# Design review: a nanobody against an HTH arsR-type protein

The target was the HTH arsR-type domain-containing protein from Robiginitomaculum sp.

Target sequence: MINDNLYEVKQMAALFDALGHYRRIIIYRALKRAGSKGVNVGALSEMTGIGETNLAHHLRMMKKGKIIRSNTVGRFTFLVLNEDELTSMLKAISA

Starting nanobody, numbered sequentially rather than by an antibody scheme: QVQLQESGGGLVQAGGSLRLSCAASGSTDRIYRMGWYRQAPGKEREFVAAINRWGGTYYADSVKGRFTISRDNAKNTVYLQMNSLKPEDTAVYYCAVELFFEPDELYWGQGTQVTVSS

The two are predicted to dock like this:
């Protein structure tokens, strides 16, 4: 039975929007290899070969989909996967 | 327009247990994720545990296996069961809420003190 909460359904759709681009799959896999501490934007740009301006657009989409999160420590921002969020949303869609 | 009320803090001896509660009111249908952060004196606020709308749970490594987060959806309340407490768990514990579509923004409660004496 589909949940009547429109916020939940739109958030599930935003997950697929976030993953519906090949460069965002590349970013996802790079963050997976980087592990739970994450990486800053500069390192992610080097790992993926995606320029920082274009990368910022992709990261915004992935954040909206809740599949990544940023931690800011001082002046540095580290990007981390929300792997359990992805799993829980995919499970919710299948229910 | 989400209001948060924490409860359940207090003083406990090492090895003891406490259960924290955070009740949300207002626009609660907008809540994607609820959780707990803590801040000891002179330290940065750190993540403890969270639960999302669909029941996915997350724990900091320092509390994994000792703390359990759960949610009562009917009451819009999350609970943090803290077992095997250590003096290093002493902190102000803050309830935090993340809303749908608002990445990296958290809405905070006022905090509840947890003190673990040896």
């Amino acid at each position: 039975m589909i949940n009547d909460n429109l916020y939940e359904v739109k958030q599930m759709a935003a997950l697929f929007d976030a993953l519906g681009h090949y460069r965002r799959i590349i970013i996802y896999r790079a963050l997976k290899r980087a592990g739970s501490k994450g990486v800053n934007v500069g390192a992610l740009s080097e790992m993926t070969g995606i320029g920082e301006t274009n990368l910022a657009h992709h990261l915004r989409m992935m954040k909206k989909g809740k599949i990544i999160r940023s931690n800011t420590v001082g002046r540095f921002t580290f990007l981390v996967l929300n792997e359990d969020e992805l799993t829980s949303m995919l499970k919710a869609i299948s229910a | 327009q989400v209001q948060l009320q924490e409860s359940g803090g207090g003083l406990v001896q090492a090895g003891g247990s406490l259960r924290l509660s955070c009740a949300a009111s207002g626009s609660t249908d907008r809540i994607y994720r609820m959780g707990w952060y803590r801040q000891a004196p002179g330290k940065e606020r750190e993540f403890v545990a969270a639960i999302n709308r669909w029941g996915g749970t997350y724990y900091a490594d320092s509390v994994k296996g000792r703390f359990t987060i759960s949610r009562d959806n009917a009451k819009n309340t999350v609970y943090l069961q803290m077992n095997s407490l250590k003096p290093e768990d002493t902190a102000v514990y803050y309830c935090a809420v993340e809303l749908f579509f608002e990445p990296d923004e958290l809405y905070w409660g006022q905090g509840t003190q947890v003190t673990v004496s040896s």

Every structure described here, and every gain, loss or lack of change in binding, was computed rather than measured.

## 1. Phe101Met

Phe101, in the binder's CDR3, lay against the target's helical residues Tyr7, Lys10 and Gln11, with a backbone hydrogen bond to Gln11. Phe101Met made for a better predicted binder, and this mutant became the parent.

Methionine gave up Tyr7, kept the other contacts and reached target Ala14 and Lys64. Nearby, binder Glu102 gained a backbone hydrogen bond to target Lys66, and binder Asp104 settled against target Lys63. The flexible side chain probably fitted this surface better than a rigid ring.

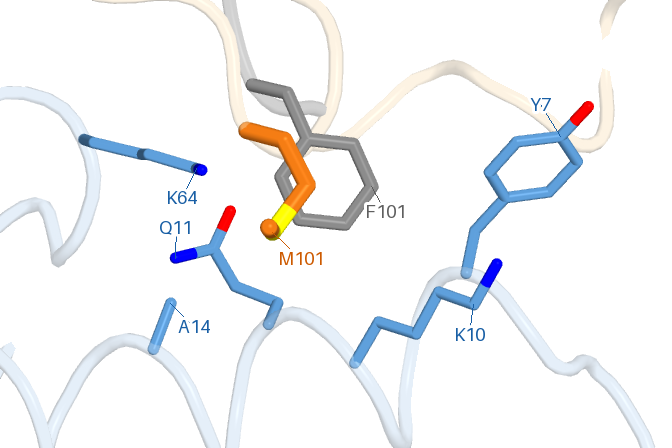
Phe101Met, with the old side chain in gray, the new one in orange, and target Tyr7, Lys10, Gln11, Ala14 and Lys64 in blue. In every panel, a dashed line is a polar contact in that particular model; the text counts only contacts that most of the models share.

## 2. Glu98Gln

Glu98 in CDR3 rested on target Lys66 and formed salt bridges with it and Arg69. Introduced into the parent, Glu98Gln was a setback for predicted binding and was not kept.

Glutamine still touched Lys66, but the salt bridges disappeared, as did binder Asp104's hydrogen bond to the backbone of target Ser70. Since glutamine is close to glutamate in size, the missing charge was the likely cause.

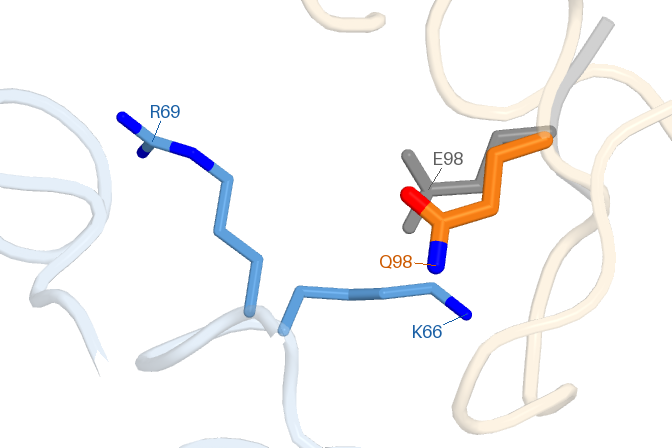
Glu98Gln beside target Lys66 and Arg69.

## 3. Glu98Asp

This substitution shortened the acid that paired with target Lys66 and Arg69. In the predictions, the Glu98Asp mutant bound less strongly than the parent and was set aside.

Aspartate bridged only to Lys66, and binder Arg33 now sat near that lysine's like charge. Hydrogen bonds to target Asn5 and the Ser70 backbone were also lost. Charge alone apparently did not suffice without glutamate's reach.

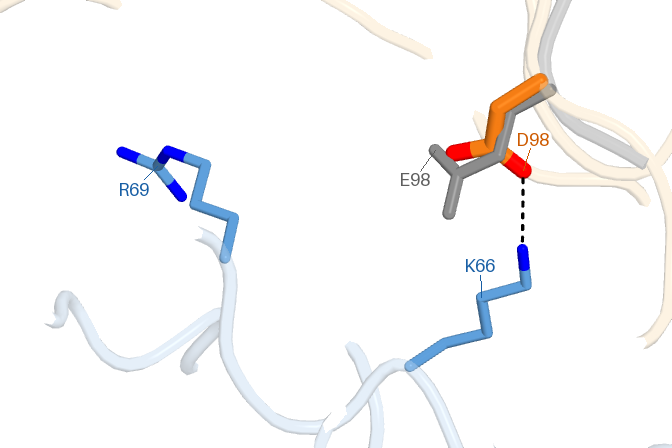
Glu98Asp with target Lys66 and Arg69.

## 4. Gly56Lys

Gly56 in CDR2 only grazed target Ser88. With Gly56Lys, recognition of the target was expected to continue essentially unaltered, and the parent kept glycine.

Lysine lay against target Asp84 and formed a salt bridge with it, while binder Arg53 lost its bridge to target Glu8. The changes may have cancelled, or these ion pairs may have contributed little.

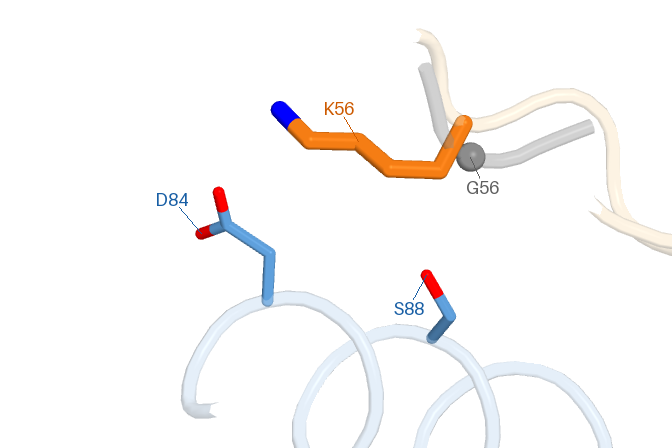
Gly56Lys near target Asp84 and Ser88.

## 5. Arg53Gln

Arg53 in CDR2 leaned on the target's helical Glu8 and paired with its charge. Applied to the parent, Arg53Gln was computed to be binding-neutral and was not carried forward.

Glutamine scarcely reached Glu8, while binder Arg33 gained packing against target Glu85. The Arg53 salt bridge seemed dispensable, perhaps because the cost of displacing water offset its attraction.

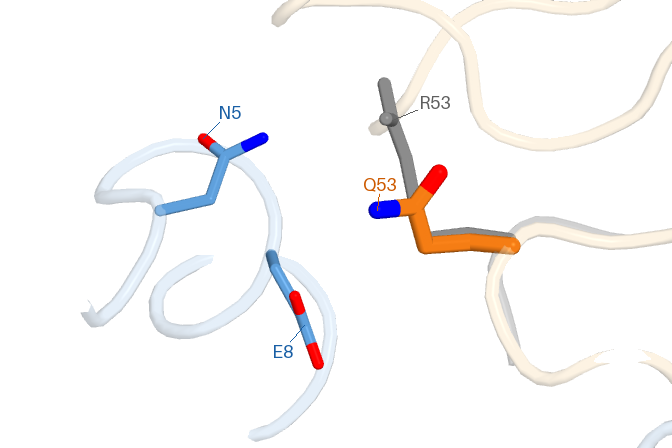
Arg53Gln with target Asn5 and Glu8.

## 6. Glu98Trp

A bulky aromatic replaced the CDR3 glutamate that bridged to target Lys66 and Arg69. For the Glu98Trp mutant, predicted binding strength shrank sharply, so glutamate stayed.

Tryptophan found no stable contact with the target. Binder Asp29 also let go of target Asn5 and Tyr7, and binder Asp104 lost its packing against target Lys63. Poorly accommodated bulk probably compounded the loss of charge.

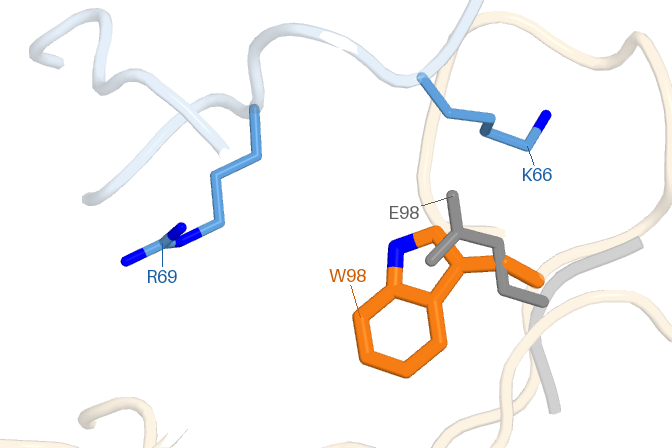
Glu98Trp alongside target Lys66 and Arg69.

## 7. Tyr58Trp

Tyr58 in CDR2 covered the target's helical Asp84 and Glu85 and hydrogen-bonded to Glu85. Tyr58Trp made for a binder of about the same predicted strength, leaving the parent in place.

Tryptophan covered the same residues without the hydrogen bond, and binder Asn52 also lost its bond to Glu85. This suggested that the tyrosine hydroxyl added little.

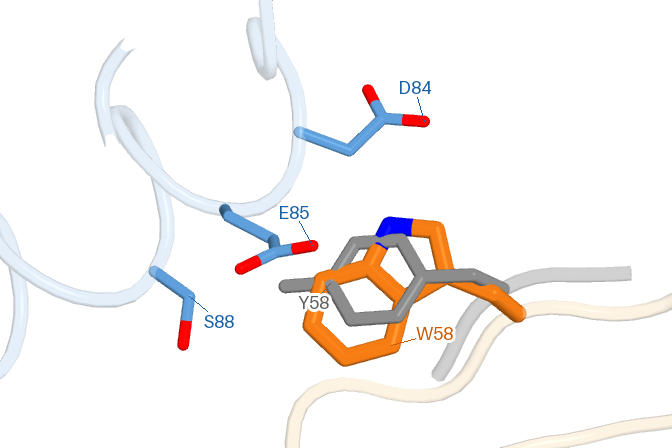
Tyr58Trp with target Asp84, Glu85 and Ser88.

## 8. Trp54Lys

Trp54 in CDR2 nestled among target Glu8, Gln11, Met12, Met89 and Ala92, hydrogen-bonding to Glu8. Introducing Trp54Lys was a setback for modelled binding, and the mutant was dropped.

Lysine made only a salt bridge with Glu8, and binder Asn52 lost its hydrogen bonds to target Glu85 and Ser88. An ion pair apparently could not replace a broad ring over the nonpolar methionines and alanine.

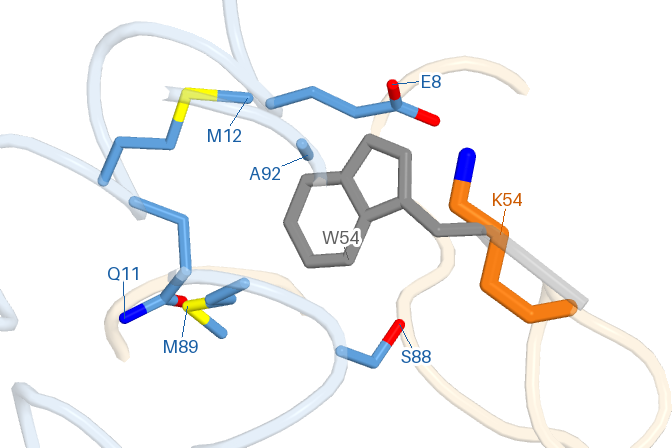
Trp54Lys among target Glu8, Gln11, Met12, Ser88, Met89 and Ala92.

## 9. Asp104Tyr

Asp104 in CDR3 sat against target Lys63 and Ser70, forming a salt bridge with the lysine and hydrogen bonds to the serine's side chain and backbone. The Asp104Tyr mutant appeared, by computation, to bind less strongly than the parent and was not retained.

Tyrosine kept only the packing against Lys63. This meeting of helix and strand probably called for a carboxylate, which can pair with a charge while accepting hydrogen bonds.

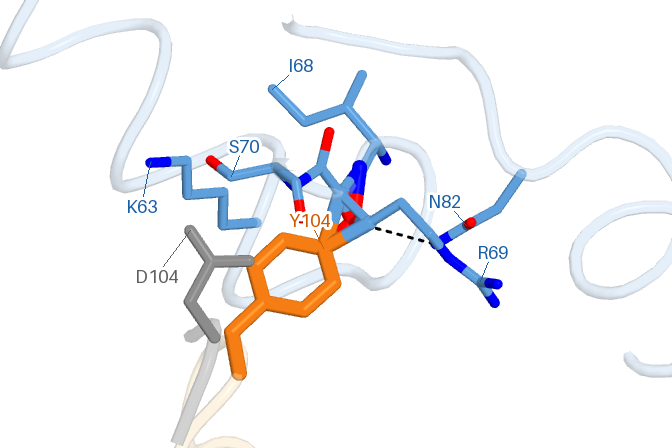
Asp104Tyr near target Lys63, Ile68, Arg69, Ser70 and Asn82.

## 10. Tyr58Leu

A smaller, aliphatic side chain replaced the CDR2 tyrosine lying over target Asp84 and Glu85. With Tyr58Leu, recognition of the target was predicted to improve, and this mutant became the parent.

Leucine left those acids for Asn82, in a target loop. Binder Trp54 gained contact with target Ser88, and framework Asp61 hydrogen-bonded to target Ser36. Since tyrosine and tryptophan had fared alike, removing the large ring may have let the binder seat better.

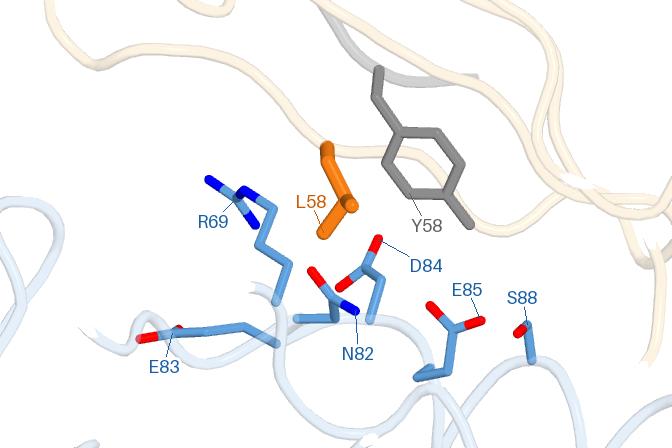
Tyr58Leu with target Arg69, Asn82, Glu83, Asp84, Glu85 and Ser88.

## 11. Tyr32Lys

Tyr32 in CDR1 touched target Gln11, Lys66 and Glu85, with a hydrogen bond to Glu85. Applied to the parent, Tyr32Lys strongly disfavored predicted binding and was discarded.

The mutant could not be placed reliably on the target, so no contacts could explain the result. Losing the ring and bringing a positive charge near Lys66 were both plausible causes.

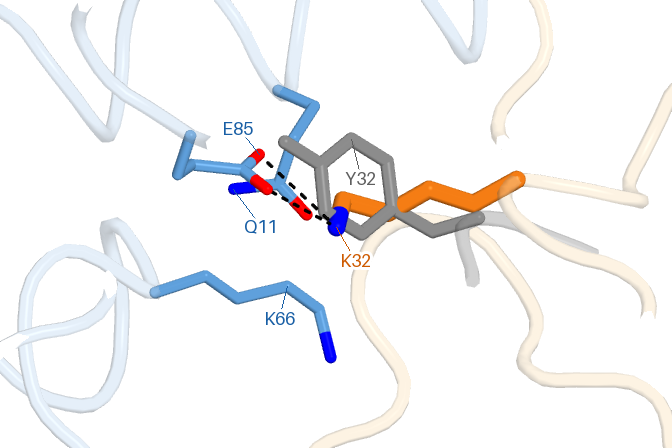
Tyr32Lys with target Gln11, Lys66 and Glu85.

## 12. Arg33Tyr

Arg33 in CDR1 formed a salt bridge with target Glu85. For the Arg33Tyr mutant, computed binding strength fell, and arginine was retained.

Tyrosine offered Glu85 a hydrogen bond instead. Binder Trp54 lost its bond to target Glu8 and its packing against Gln11, and binder Glu102 lost its backbone bond to target Lys66. The charge pair may have helped hold the wider interface in register.

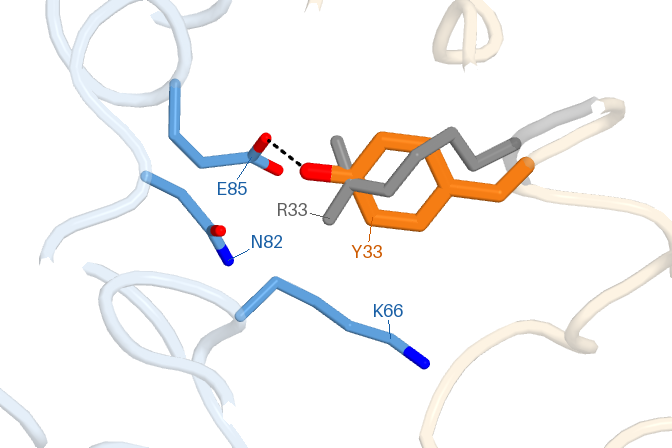
Arg33Tyr beside target Lys66, Asn82 and Glu85.

## 13. Tyr32Phe

This substitution removed the hydroxyl through which binder Tyr32 bonded to target Glu85. Tyr32Phe made for an essentially unchanged binder in the predictions, and the parent kept tyrosine.

Phenylalanine still lay against target Gln11, Lys66 and Glu85. Other contacts shifted both ways: binder Asn52 and Leu58 gained packing against Glu85, while binder Trp54 lost its hydrogen bond to target Glu8. The ring seemed to matter more than the hydroxyl.

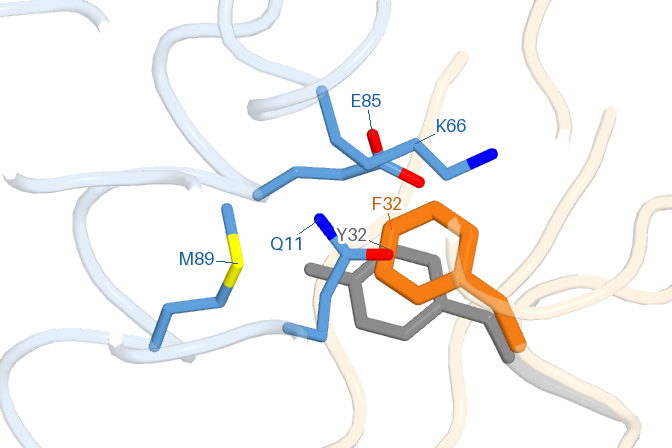
Tyr32Phe among target Gln11, Lys66, Glu85 and Met89.

## 14. Asp104Glu

In the current parent, Asp104 touched and charge-paired with target Lys63 and hydrogen-bonded to Ser70, though no longer to its backbone. Introduced here, Asp104Glu was an improvement for predicted binding, and the mutant became the parent.

Glutamate preserved those contacts and recovered the bond to the Ser70 backbone, while binder Thr57 gained a hydrogen bond to target Asp84. Framework Glu44 lost its bond to target Gly74. The extra methylene probably let the carboxylate reach the strand more easily.

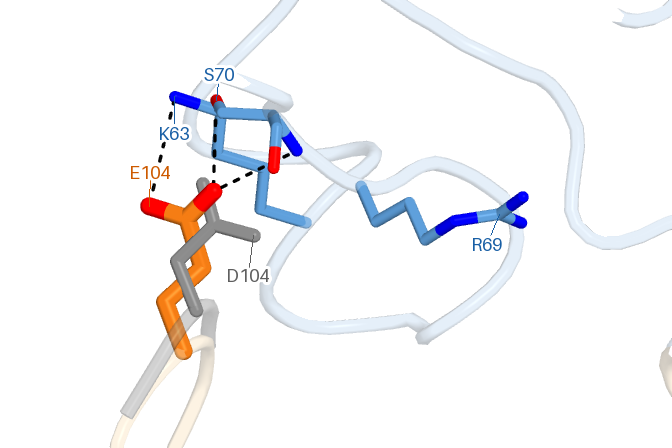
Asp104Glu with target Lys63, Arg69 and Ser70.

## 15. Leu58Tyr

Binder Leu58, which rested on target Asn82, was returned to tyrosine, now with Glu104 present. The Leu58Tyr mutant was predicted to bind far less strongly than the parent, so leucine stayed.

Tyrosine resumed its contacts with target Asp84 and Glu85. However, binder Tyr32 lost its packing against target Gln11, binder Trp54 left target Ser88, and binder Thr57 lost its new bond to Asp84. This supported the inference that a ring here made its contacts at the expense of other binder residues.

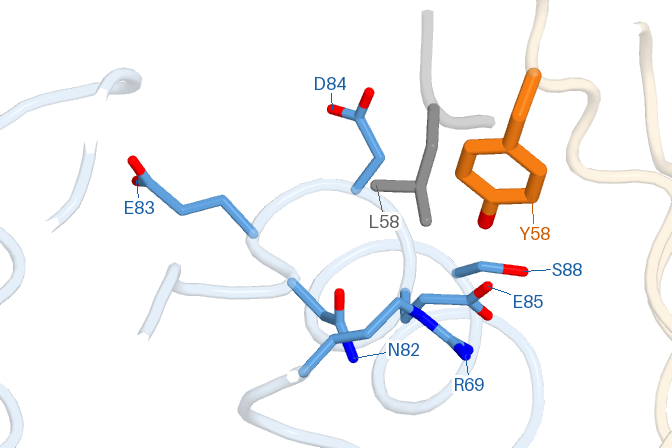
Leu58Tyr with target Arg69, Asn82, Glu83, Asp84, Glu85 and Ser88.

## 16. Arg30Gly

Arg30 in CDR1 lay against target Tyr7. With Arg30Gly, recognition of the target was expected to deteriorate, and the substitution was not kept.

Glycine hardly met Tyr7, and binder Asp29 lost its backbone hydrogen bond to target Asn5. Uncovering the aromatic ring and loosening the loop could each have contributed.

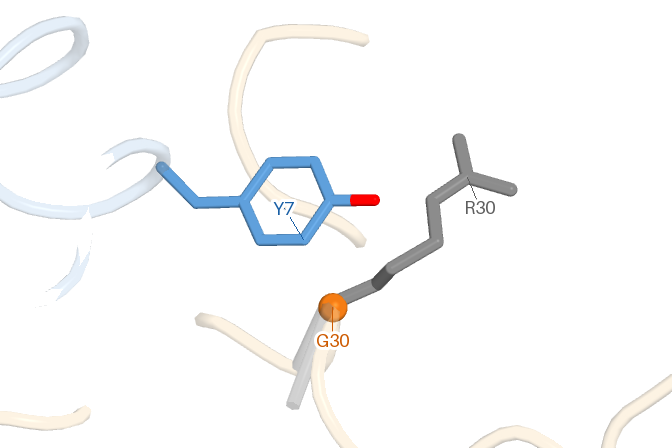
Arg30Gly beside target Tyr7.

## 17. Tyr32Phe

In the parent carrying Glu104, Tyr32 still touched target Gln11, Lys66 and Glu85 and hydrogen-bonded to Glu85. Applied to this background, Tyr32Phe was neutral for predicted binding and was not adopted.

Phenylalanine kept the packing, and nothing shifted elsewhere, giving cleaner evidence that the hydroxyl was dispensable.

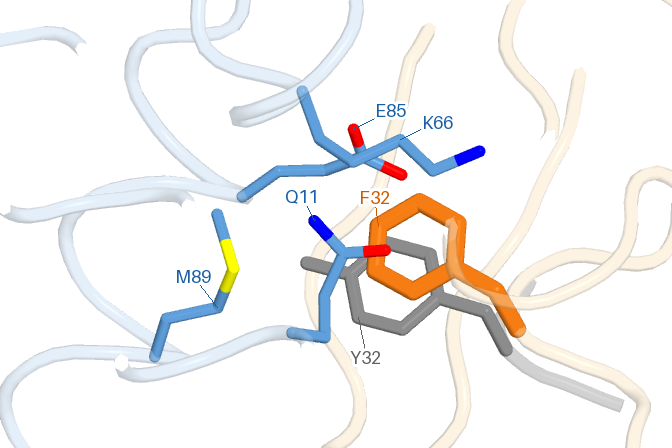
Tyr32Phe with target Gln11, Lys66, Glu85 and Met89.

## The final design

The best design was Tyr58Leu/Phe101Met/Asp104Glu. It was predicted to bind far better than the starting nanobody, and its interface was modelled with confidence.

Final sequence: QVQLQESGGGLVQAGGSLRLSCAASGSTDRIYRMGWYRQAPGKEREFVAAINRWGGTLYADSVKGRFTISRDNAKNTVYLQMNSLKPEDTAVYYCAVELFMEPEELYWGQGTQVTVSS

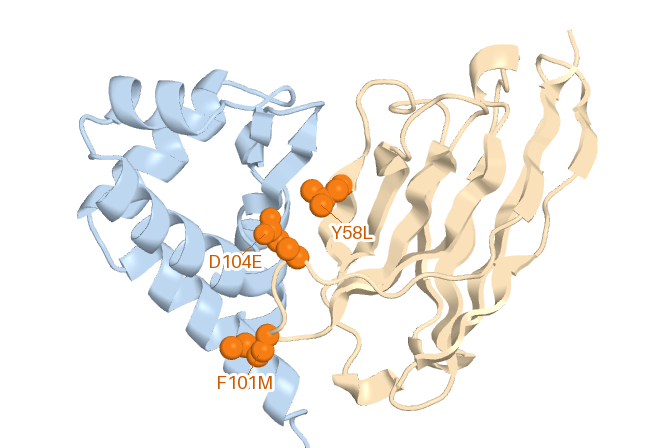
The final complex, with the target in pale blue, the binder in pale orange and the side chains of Leu58, Met101 and Glu104 as orange spheres.

## What the target wants from a binder

Facing the target's basic patch around Lys63 and Lys66, the predictions favored glutamate at binder positions 98 and 104, where both charge and reach seemed to count. Opposite target Glu85, they preferred Arg33 to tyrosine.

For packing, they favored binder Trp54 over target Met12, Met89 and Ala92, an aromatic ring at binder position 32, and Arg30 against target Tyr7. Aliphatic side chains did better than the starting rings at binder Met101, beside target Ala14 and Lys64, and at binder Leu58, beside target Asn82.

In the binder, the predictions argued against aromatics at 58, 98 and 104, lysine at 32 or 54, glycine at 30, and a shorter or uncharged residue at 98. Removing the Tyr32 hydroxyl or the Arg53 salt bridge, or adding a bridge from position 56, made little computed difference, so a polar contact alone was a poor guide to predicted binding.